# Shaping a minibinder against a ChsH2 OB-fold domain

A leucine on a proline-rich loop is the landmark of this binding site, which also takes in hydrophobic strands and several charged residues. The target is a ChsH2 C-terminal OB-fold domain-containing protein from Acetobacteraceae, and the binder is a 64-residue, three-helix minibinder. All structures here are computer models, and all binding effects are predicted from them, not measured.

Target sequence: MDLRDPTLYAPSGVDDGAVLLALRDPATGALAFPRTPYGIGGSGTPAEAAEPVELSGRGEVLICVTVHQPLLPGMKVPLLVARLRLEEDIVLDGVLEGTEEPAPGTRVQAVLVPEEREGGPLLACRFRVAS

Starting binder: MTKKQKELFKFLNEGVEKDDKIMLEKLKKGDKGMKEKLEFFREVVARARFWIEKGLNYYQVLAM

The predicted pose of the binder on its target:
């Protein structure tokens, strides 16, 4: 089963876990997600010198809302959309598994989940509440 | 604006109106933290509009 967005995430190699595909500025250590062709900025480091790195996909919920109506064609609802702080201190928005909004501070981990679409199922990246 | 962009904006606007109304009703009922959640939802929508305007794939921002 193929990845839906192979430029954003990959299998971690552990169970159904995922890693996030980021860039590191070797001059400053700054991280950028998602990867861009334009580099990280702020240091003058050219884009081709940026170092590929993998983020663990672990973090915590900052805020979560439930989307009850599809915002895009084919979006399954209800959908939990959350802002997350990863342990590498990257803030991003992602989709949580489940139907109940977790409280701020709840731990999460990135996982690969089958998603049905035209042409067959693909692996999406979601965030699962961790114990 | 392309035909795909027009369809996406129409779909987005219709869904946004419904969910915004739901959250506003919860805010009026005094549900705790709903103001912050509504603000977050509106930021998500604003980002979706921005990406559609630029002709980029919105799913790559939310598909996480």
């Amino acid at each position: 089963m193929d990845l839906r967005d192979p430029t954003l995430y990959a299998p971690s190699g552990v169970d159904d876990g995922a890693v996030l595909l980021a860039l590191r500025d070797p001059a400053t250590g700054a991280l950028a997600f998602p990867r861009t062709p334009y580099g990280i900025g702020g240091s003058g480091t050219p884009a081709e010198a940026a170092e590929p790195v993998e983020l663990s996909g672990r973090g915590e919920v900052l805020i979560c809302v439930t989307v009850h109506q599809p915002l895009l064609p084919g979006m399954k609802v209800p959908l939990l959309v959350a802002r997350l702080r990863l342990e590498e201190d990257i803030v991003l928005d992602g989709v949580l598994e489940g139907t109940e909004e977790p409280a701020p501070g709840t731990r999460v981990q990135a996982v690969l989940v089958p998603e049905e679409r035209e042409g067959g199922p693909l692996l999406a990246c979601r965030f699962r509440v961790a114990s | 604006m392309t035909k795909k962009q027009k369809e996406l904006f129409k779909f987005l606007n219709e869904g946004v109106e419904k969910d915004d109304k739901i959250m506003l009703e919860k805010l009026k009922k005094g549900d705790k933290g709903m103001k912050e959640k509504l603000e977050f939802f509106r930021e998500v929508v604003a980002r979706a509009r921005f990406w559609i305007e630029k002709g980029l794939n919105y799913y790559q921002v939310l598909a996480m």

That leucine is the target's Leu71. At the start, binder helix 1 follows its loop, helix 2 covers the strands around target Ile63 and Val65, and helix 3 reaches target Leu72. Each design modifies the best so far, called the working design.

## 1. Gly15 to Tyr

For the Gly15 to Tyr variant, predicted affinity holds steady. Glycine in helix 1 only grazes target Gln69, whereas tyrosine rests against it. The binder shifts, however, and its Leu8 and Leu12 lose target Pro73 and Leu71. Gains and losses may cancel, and the swap is not kept.

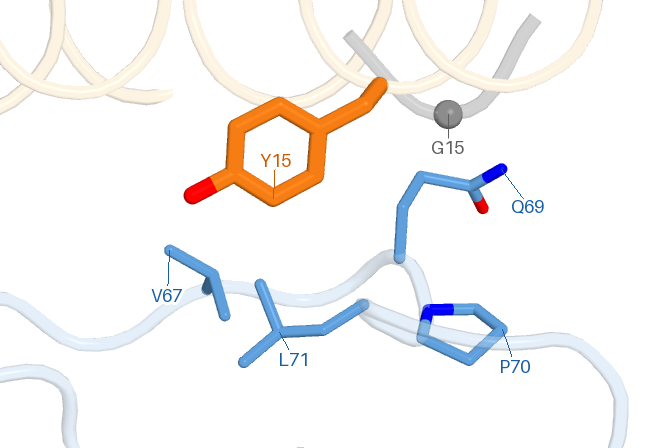
Gly15 to Tyr, with the old residue gray, the new orange, and target Val67, Gln69, Pro70 and Leu71 blue. These views use one predicted model apiece and draw its polar contacts as dashes; only those that persist from model to model count as bonds in the text.

## 2. Glu36 to Asp

Modelled binding after Glu36 to Asp remains comparable. Either acid in helix 2 merely brushes target Ile63, so shortening the side chain changes little. Glu36 stays.

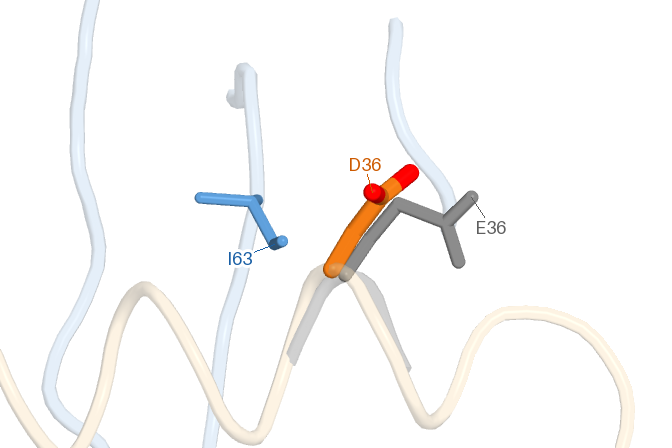
Glu36 to Asp beside target Ile63.

## 3. Val16 to Ala

Grafting Val16 to Ala onto the working design improves its predicted grip. Both residues make only marginal contact with target Leu71, so contacts do not explain the gain. Alanine's greater preference for helices may help helix 1. This becomes the working design.

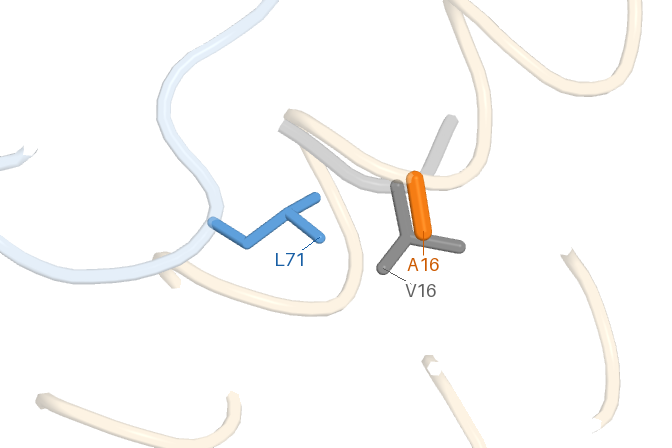
Val16 to Ala near target Leu71.

## 4. Leu8 to Phe and Ala63 to Met

The variant with Leu8 to Phe and Ala63 to Met underperforms the working design in computed binding. Binder Leu8 meets only target Pro73, while phenylalanine spans Pro70 to Pro73. In the binder's tail, Met63 finds target Tyr9, Phe33 and Phe127 and forms a backbone hydrogen bond with Cys125, where alanine has no lasting partner.

Yet the binder moves, and its Phe11 loses target Pro70, Leu71 and Leu72. The phenylalanines may compete for one loop, though neither swap can be blamed alone. Both are dropped.

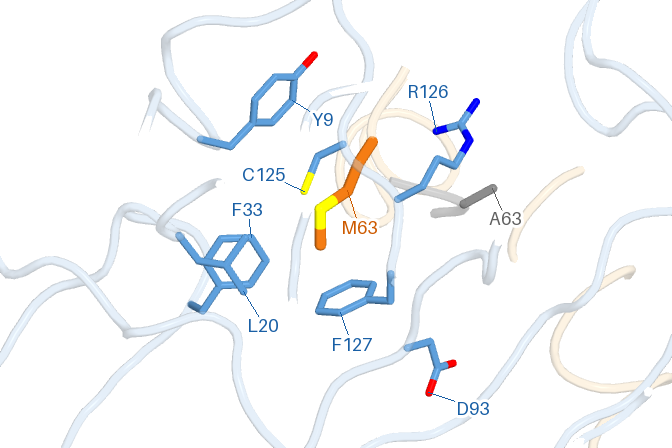
Ala63 to Met among target Tyr9, Phe33, Cys125 and Phe127, with the old binder overlaid on the new pose.

## 5. Ala16 to Leu and Lys37 to Gly

With Ala16 to Leu and Lys37 to Gly, predicted affinity declines. Binder Leu16 finds no stable partner. In helix 2, Lys37 lies against target Ile63 and Val65 and forms a salt bridge with Glu101; glycine gives up nearly all of this, and the binder shifts. Lost packing and a more flexible helix are plausible causes, but Leu16 may contribute. Neither swap is kept.

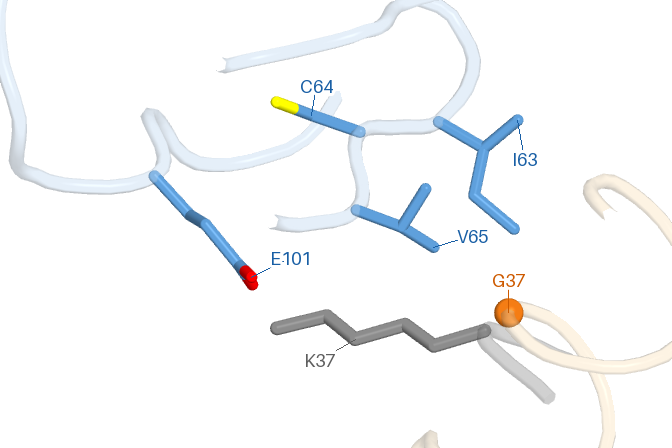
Lys37 to Gly with target Ile63, Val65 and Glu101.

## 6. Leu12 to Ser and Asp19 to Ser

Modelled binding deteriorates after Leu12 to Ser and Asp19 to Ser, both in helix 1. Position 12 trades hydrophobic contact with target Leu71 for a hydrogen bond to its backbone. Ser19 loses the aspartate's hydrogen bonds to the backbone of target His68 and Gln69. Serine seems too small for one or both jobs, and the pair is discarded.

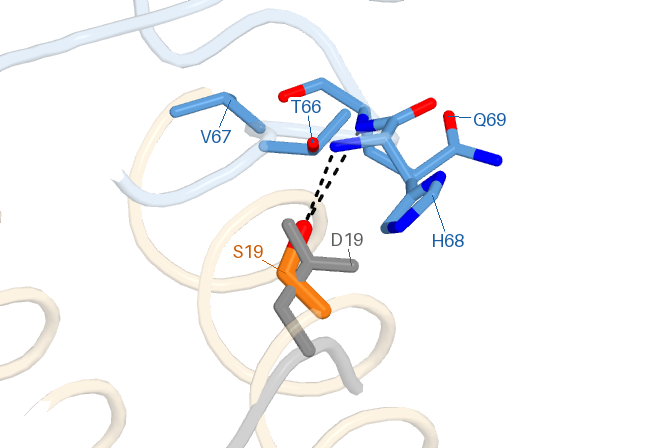
Asp19 to Ser beside target Thr66 through Gln69.

## 7. Phe9 to Leu and Ala48 to Ile

Adding Phe9 to Leu and Ala48 to Ile tightens the predicted grip. Binder position 9 has no consistent target contact with either residue. In helix 2, Ile48 reaches target Leu71 and Leu72, which alanine does not. Burying these leucines against a larger hydrophobic group is the likelier explanation, although the swaps are not separated. Both enter the working design.

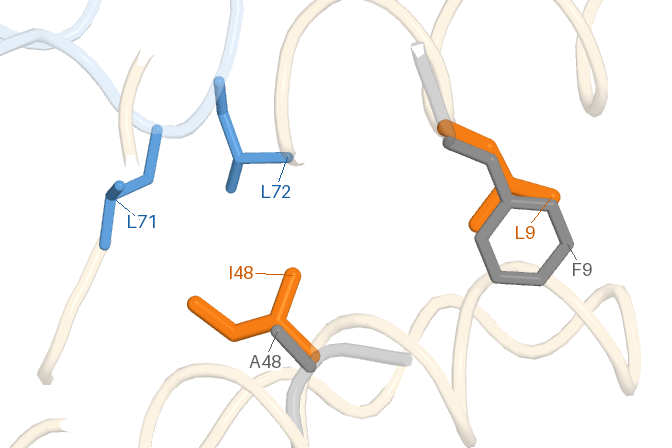
Ala48 to Ile and Phe9 to Leu, with target Leu71 and Leu72.

## 8. Asp19 to Gln and Phe40 to Ile

Computed binding with Asp19 to Gln and Phe40 to Ile parallels the working design. Gln19 keeps the hydrogen bonds to the target backbone and adds one to Thr66. In helix 2, Ile40 retains target Ile63 and Arg83 but loses the ring's contacts with Val65, Val81 and Ala82. The binder repositions, and gains may offset losses. Neither swap is adopted.

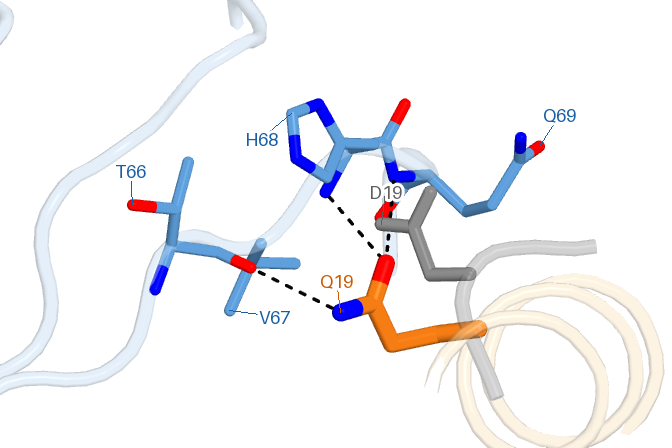
Asp19 to Gln alongside target Thr66 through Gln69.

## 9. Lys37 to Met and Leu62 to Met

For Lys37 to Met with Leu62 to Met, expected affinity is about the same. Met37 loses the salt bridge to target Glu101 but still covers Ile63 and Val65, suggesting that lysine's hydrocarbon stem matters more than its charge. In helix 3, either residue at 62 only skims target Val95. The working design stands.

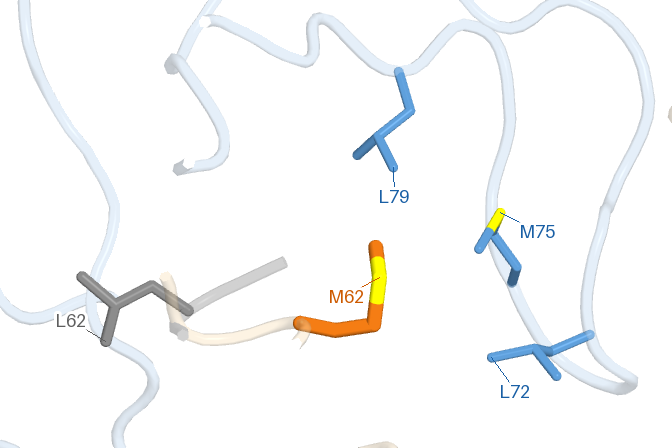
Leu62 to Met with target Leu72, Met75 and Leu79, the old binder overlaid on the new pose.

## 10. Glu43 to Ala and Tyr58 to Pro

Predicted binding improves after Glu43 to Ala and Tyr58 to Pro. Ala43 in helix 2 gives up a salt bridge to target Arg83. Pro58 meets target Leu72, which Tyr58 no longer holds in the working design. Nearby, binder Leu56 gains target Pro37 and Tyr38, and binder Leu62 gains target Val95.

Proline often suits the first turn of a helix and may settle helix 3 against the target, but the credit belongs to the pair. Both are carried forward.

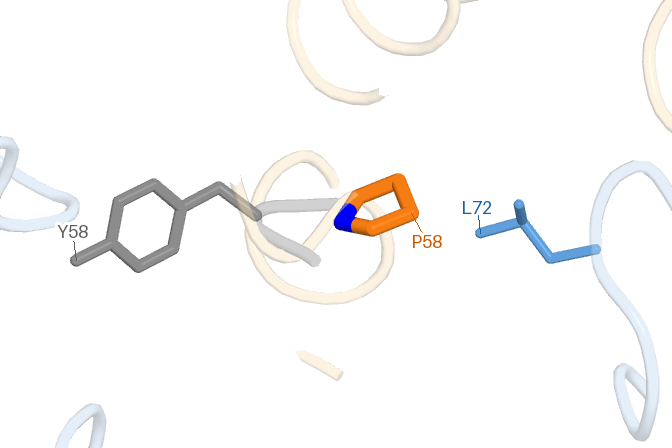
Tyr58 to Pro beside target Leu72.

## 11. Tyr59 to Lys

Grafting on Tyr59 to Lys leaves the modelled grip essentially unchanged. In helix 3, tyrosine touches target Arg4 and Leu72 and hydrogen-bonds to the backbone of Pro73. Lysine keeps only Arg4, bringing positive charges together. These contacts do not explain the tolerance. Tyr59 stays.

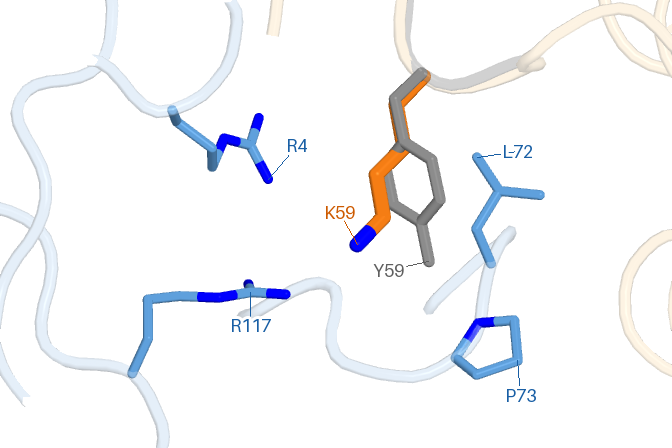
Tyr59 to Lys with target Arg4, Leu72 and Pro73.

## 12. Ala63 to Val

The Ala63 to Val variant matches the working design in predicted binding. Alanine now touches target Phe33; valine adds Tyr9, Leu92, Cys125 and Phe127, plus backbone hydrogen bonds to Asp93 and Val95. Meanwhile binder Leu56, Tyr59 and Gln60 lose contacts, perhaps the price of seating the tail. The swap is left out.

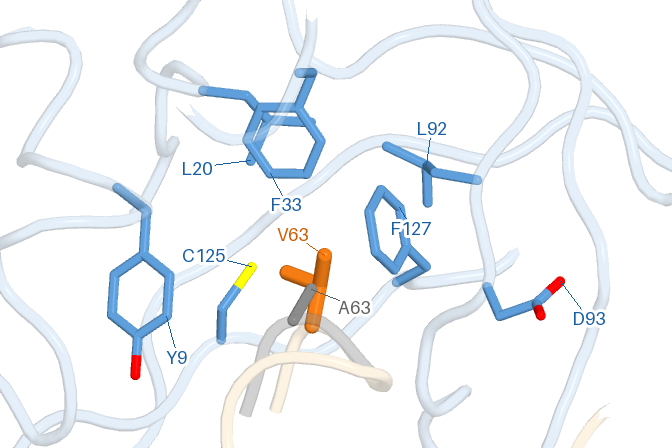
Ala63 to Val among target Tyr9, Phe33, Leu92, Cys125 and Phe127.

## 13. Phe11 to Met and Gln60 to Glu

With Phe11 to Met and Gln60 to Glu, computed affinity holds steady. Met11 in helix 1 keeps target Pro70, Leu72 and Pro73 but loses Leu71. Glu60 in helix 3 forfeits hydrogen bonds to target Asp5 and Thr7 and puts a negative charge near Asp5. Its remaining contact with target Leu8 and Pro34 may suffice. Neither swap is retained.

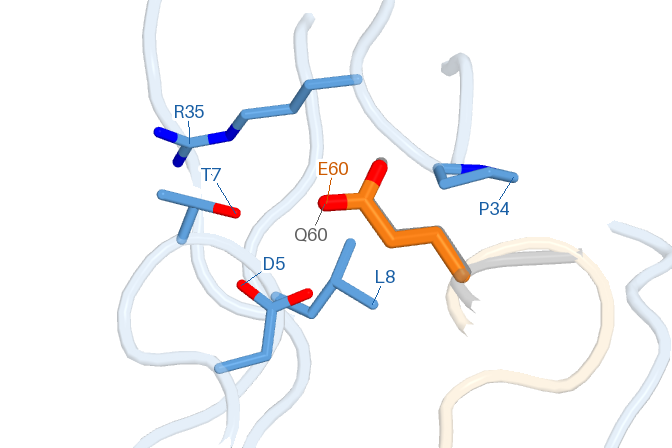
Gln60 to Glu with target Asp5, Thr7, Leu8 and Pro34.

## 14. Phe11 to Met

Modelled binding after Phe11 to Met alone remains comparable. Target Leu71 again loses binder positions 11, 41 and 48, while methionine follows the rest of the ring's footprint. A flexible hydrophobic chain apparently serves here, and comparison with design 13 suggests that Glu60 costs little. Phe11 stays.

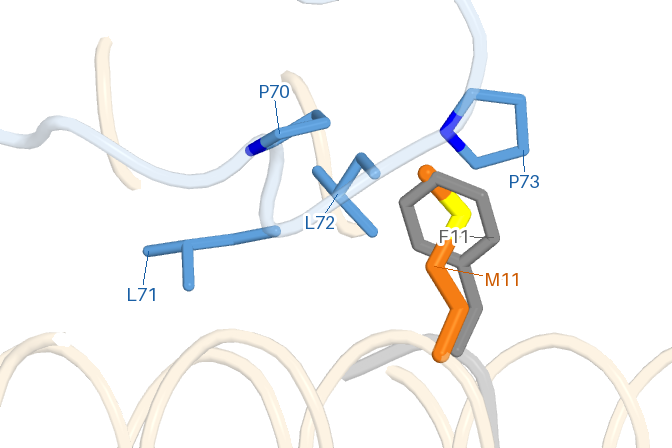
Phe11 to Met against target Pro70 through Pro73.

## 15. Lys18 to Tyr and Lys37 to Leu

Introducing Lys18 to Tyr and Lys37 to Leu leaves the predicted grip much as it is. Tyr18 in helix 1 adds target His68 to the existing Gln69 contact. Leu37 keeps target Ile63 but loses Val65 and the Glu101 salt bridge. The effects may be small or may balance, and neither swap is kept.

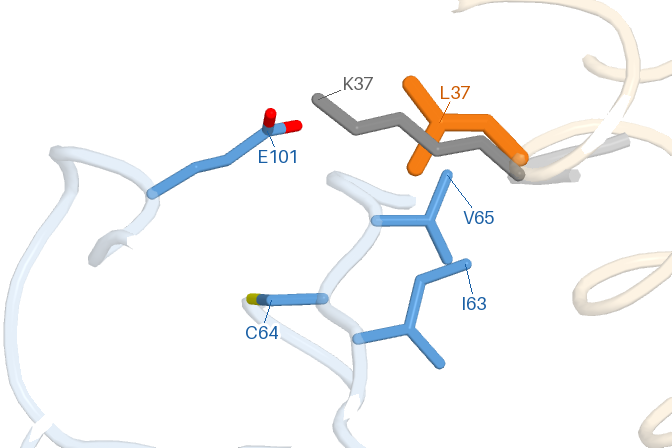
Lys37 to Leu with target Ile63, Val65 and Glu101.

## 16. Glu36 to Asp and Arg47 to Leu

The variant with Glu36 to Asp and Arg47 to Leu parallels the working design in computed binding. Asp36 again only brushes target Ile63, while Leu47 in helix 2 removes the salt bridge to target Asp93. Since Asp36 alone is neutral in design 2, this bridge appears dispensable. Neither swap is adopted.

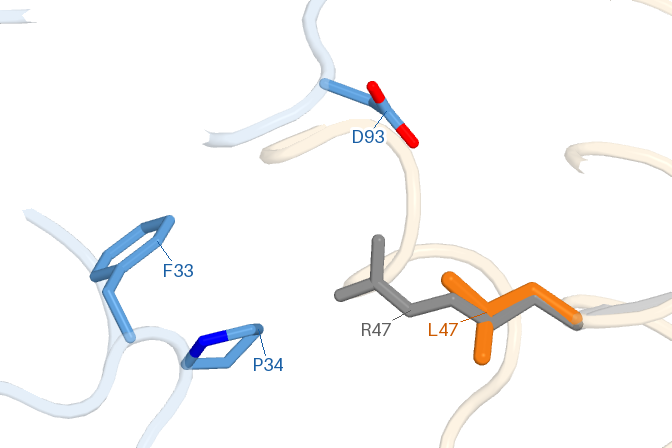
Arg47 to Leu with target Phe33, Pro34 and Asp93.

## What this target wants from a binder

Design 10 is the best overall, combining Phe9 to Leu, Val16 to Ala, Glu43 to Ala, Ala48 to Ile and Tyr58 to Pro. Its predicted binding is far better than the starting binder's, and its interface is modelled with confidence.

Final binder: MTKKQKELLKFLNEGAEKDDKIMLEKLKKGDKGMKEKLEFFRAVVARIRFWIEKGLNPYQVLAM

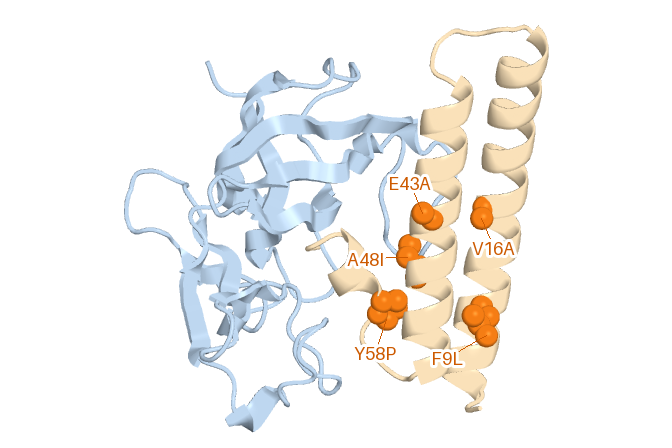
The final complex, with the target pale blue, the binder pale orange, and side chains that differ from the start as orange spheres.

The predictions favor hydrophobic cover for the target's Leu71 loop, supplied by binder Leu8, Phe11, Leu12, Phe41, Ile48 and Pro58, with methionine acceptable at 11. Over the target's strands lie binder Phe40 and position 37, where lysine, methionine and leucine all offer nonpolar bulk. Binder position 19 suits a polar group that reaches the target backbone, such as aspartate or glutamine, and position 16 favors alanine over valine.

The salt bridges to target Arg83, Asp93 and Glu101 each appear expendable, and extra tail contacts bring no predicted gain. The combinations to avoid are Phe8 with Met63, Leu16 with Gly37, and serines at binder positions 12 and 19, each of which sacrifices established contacts in the models.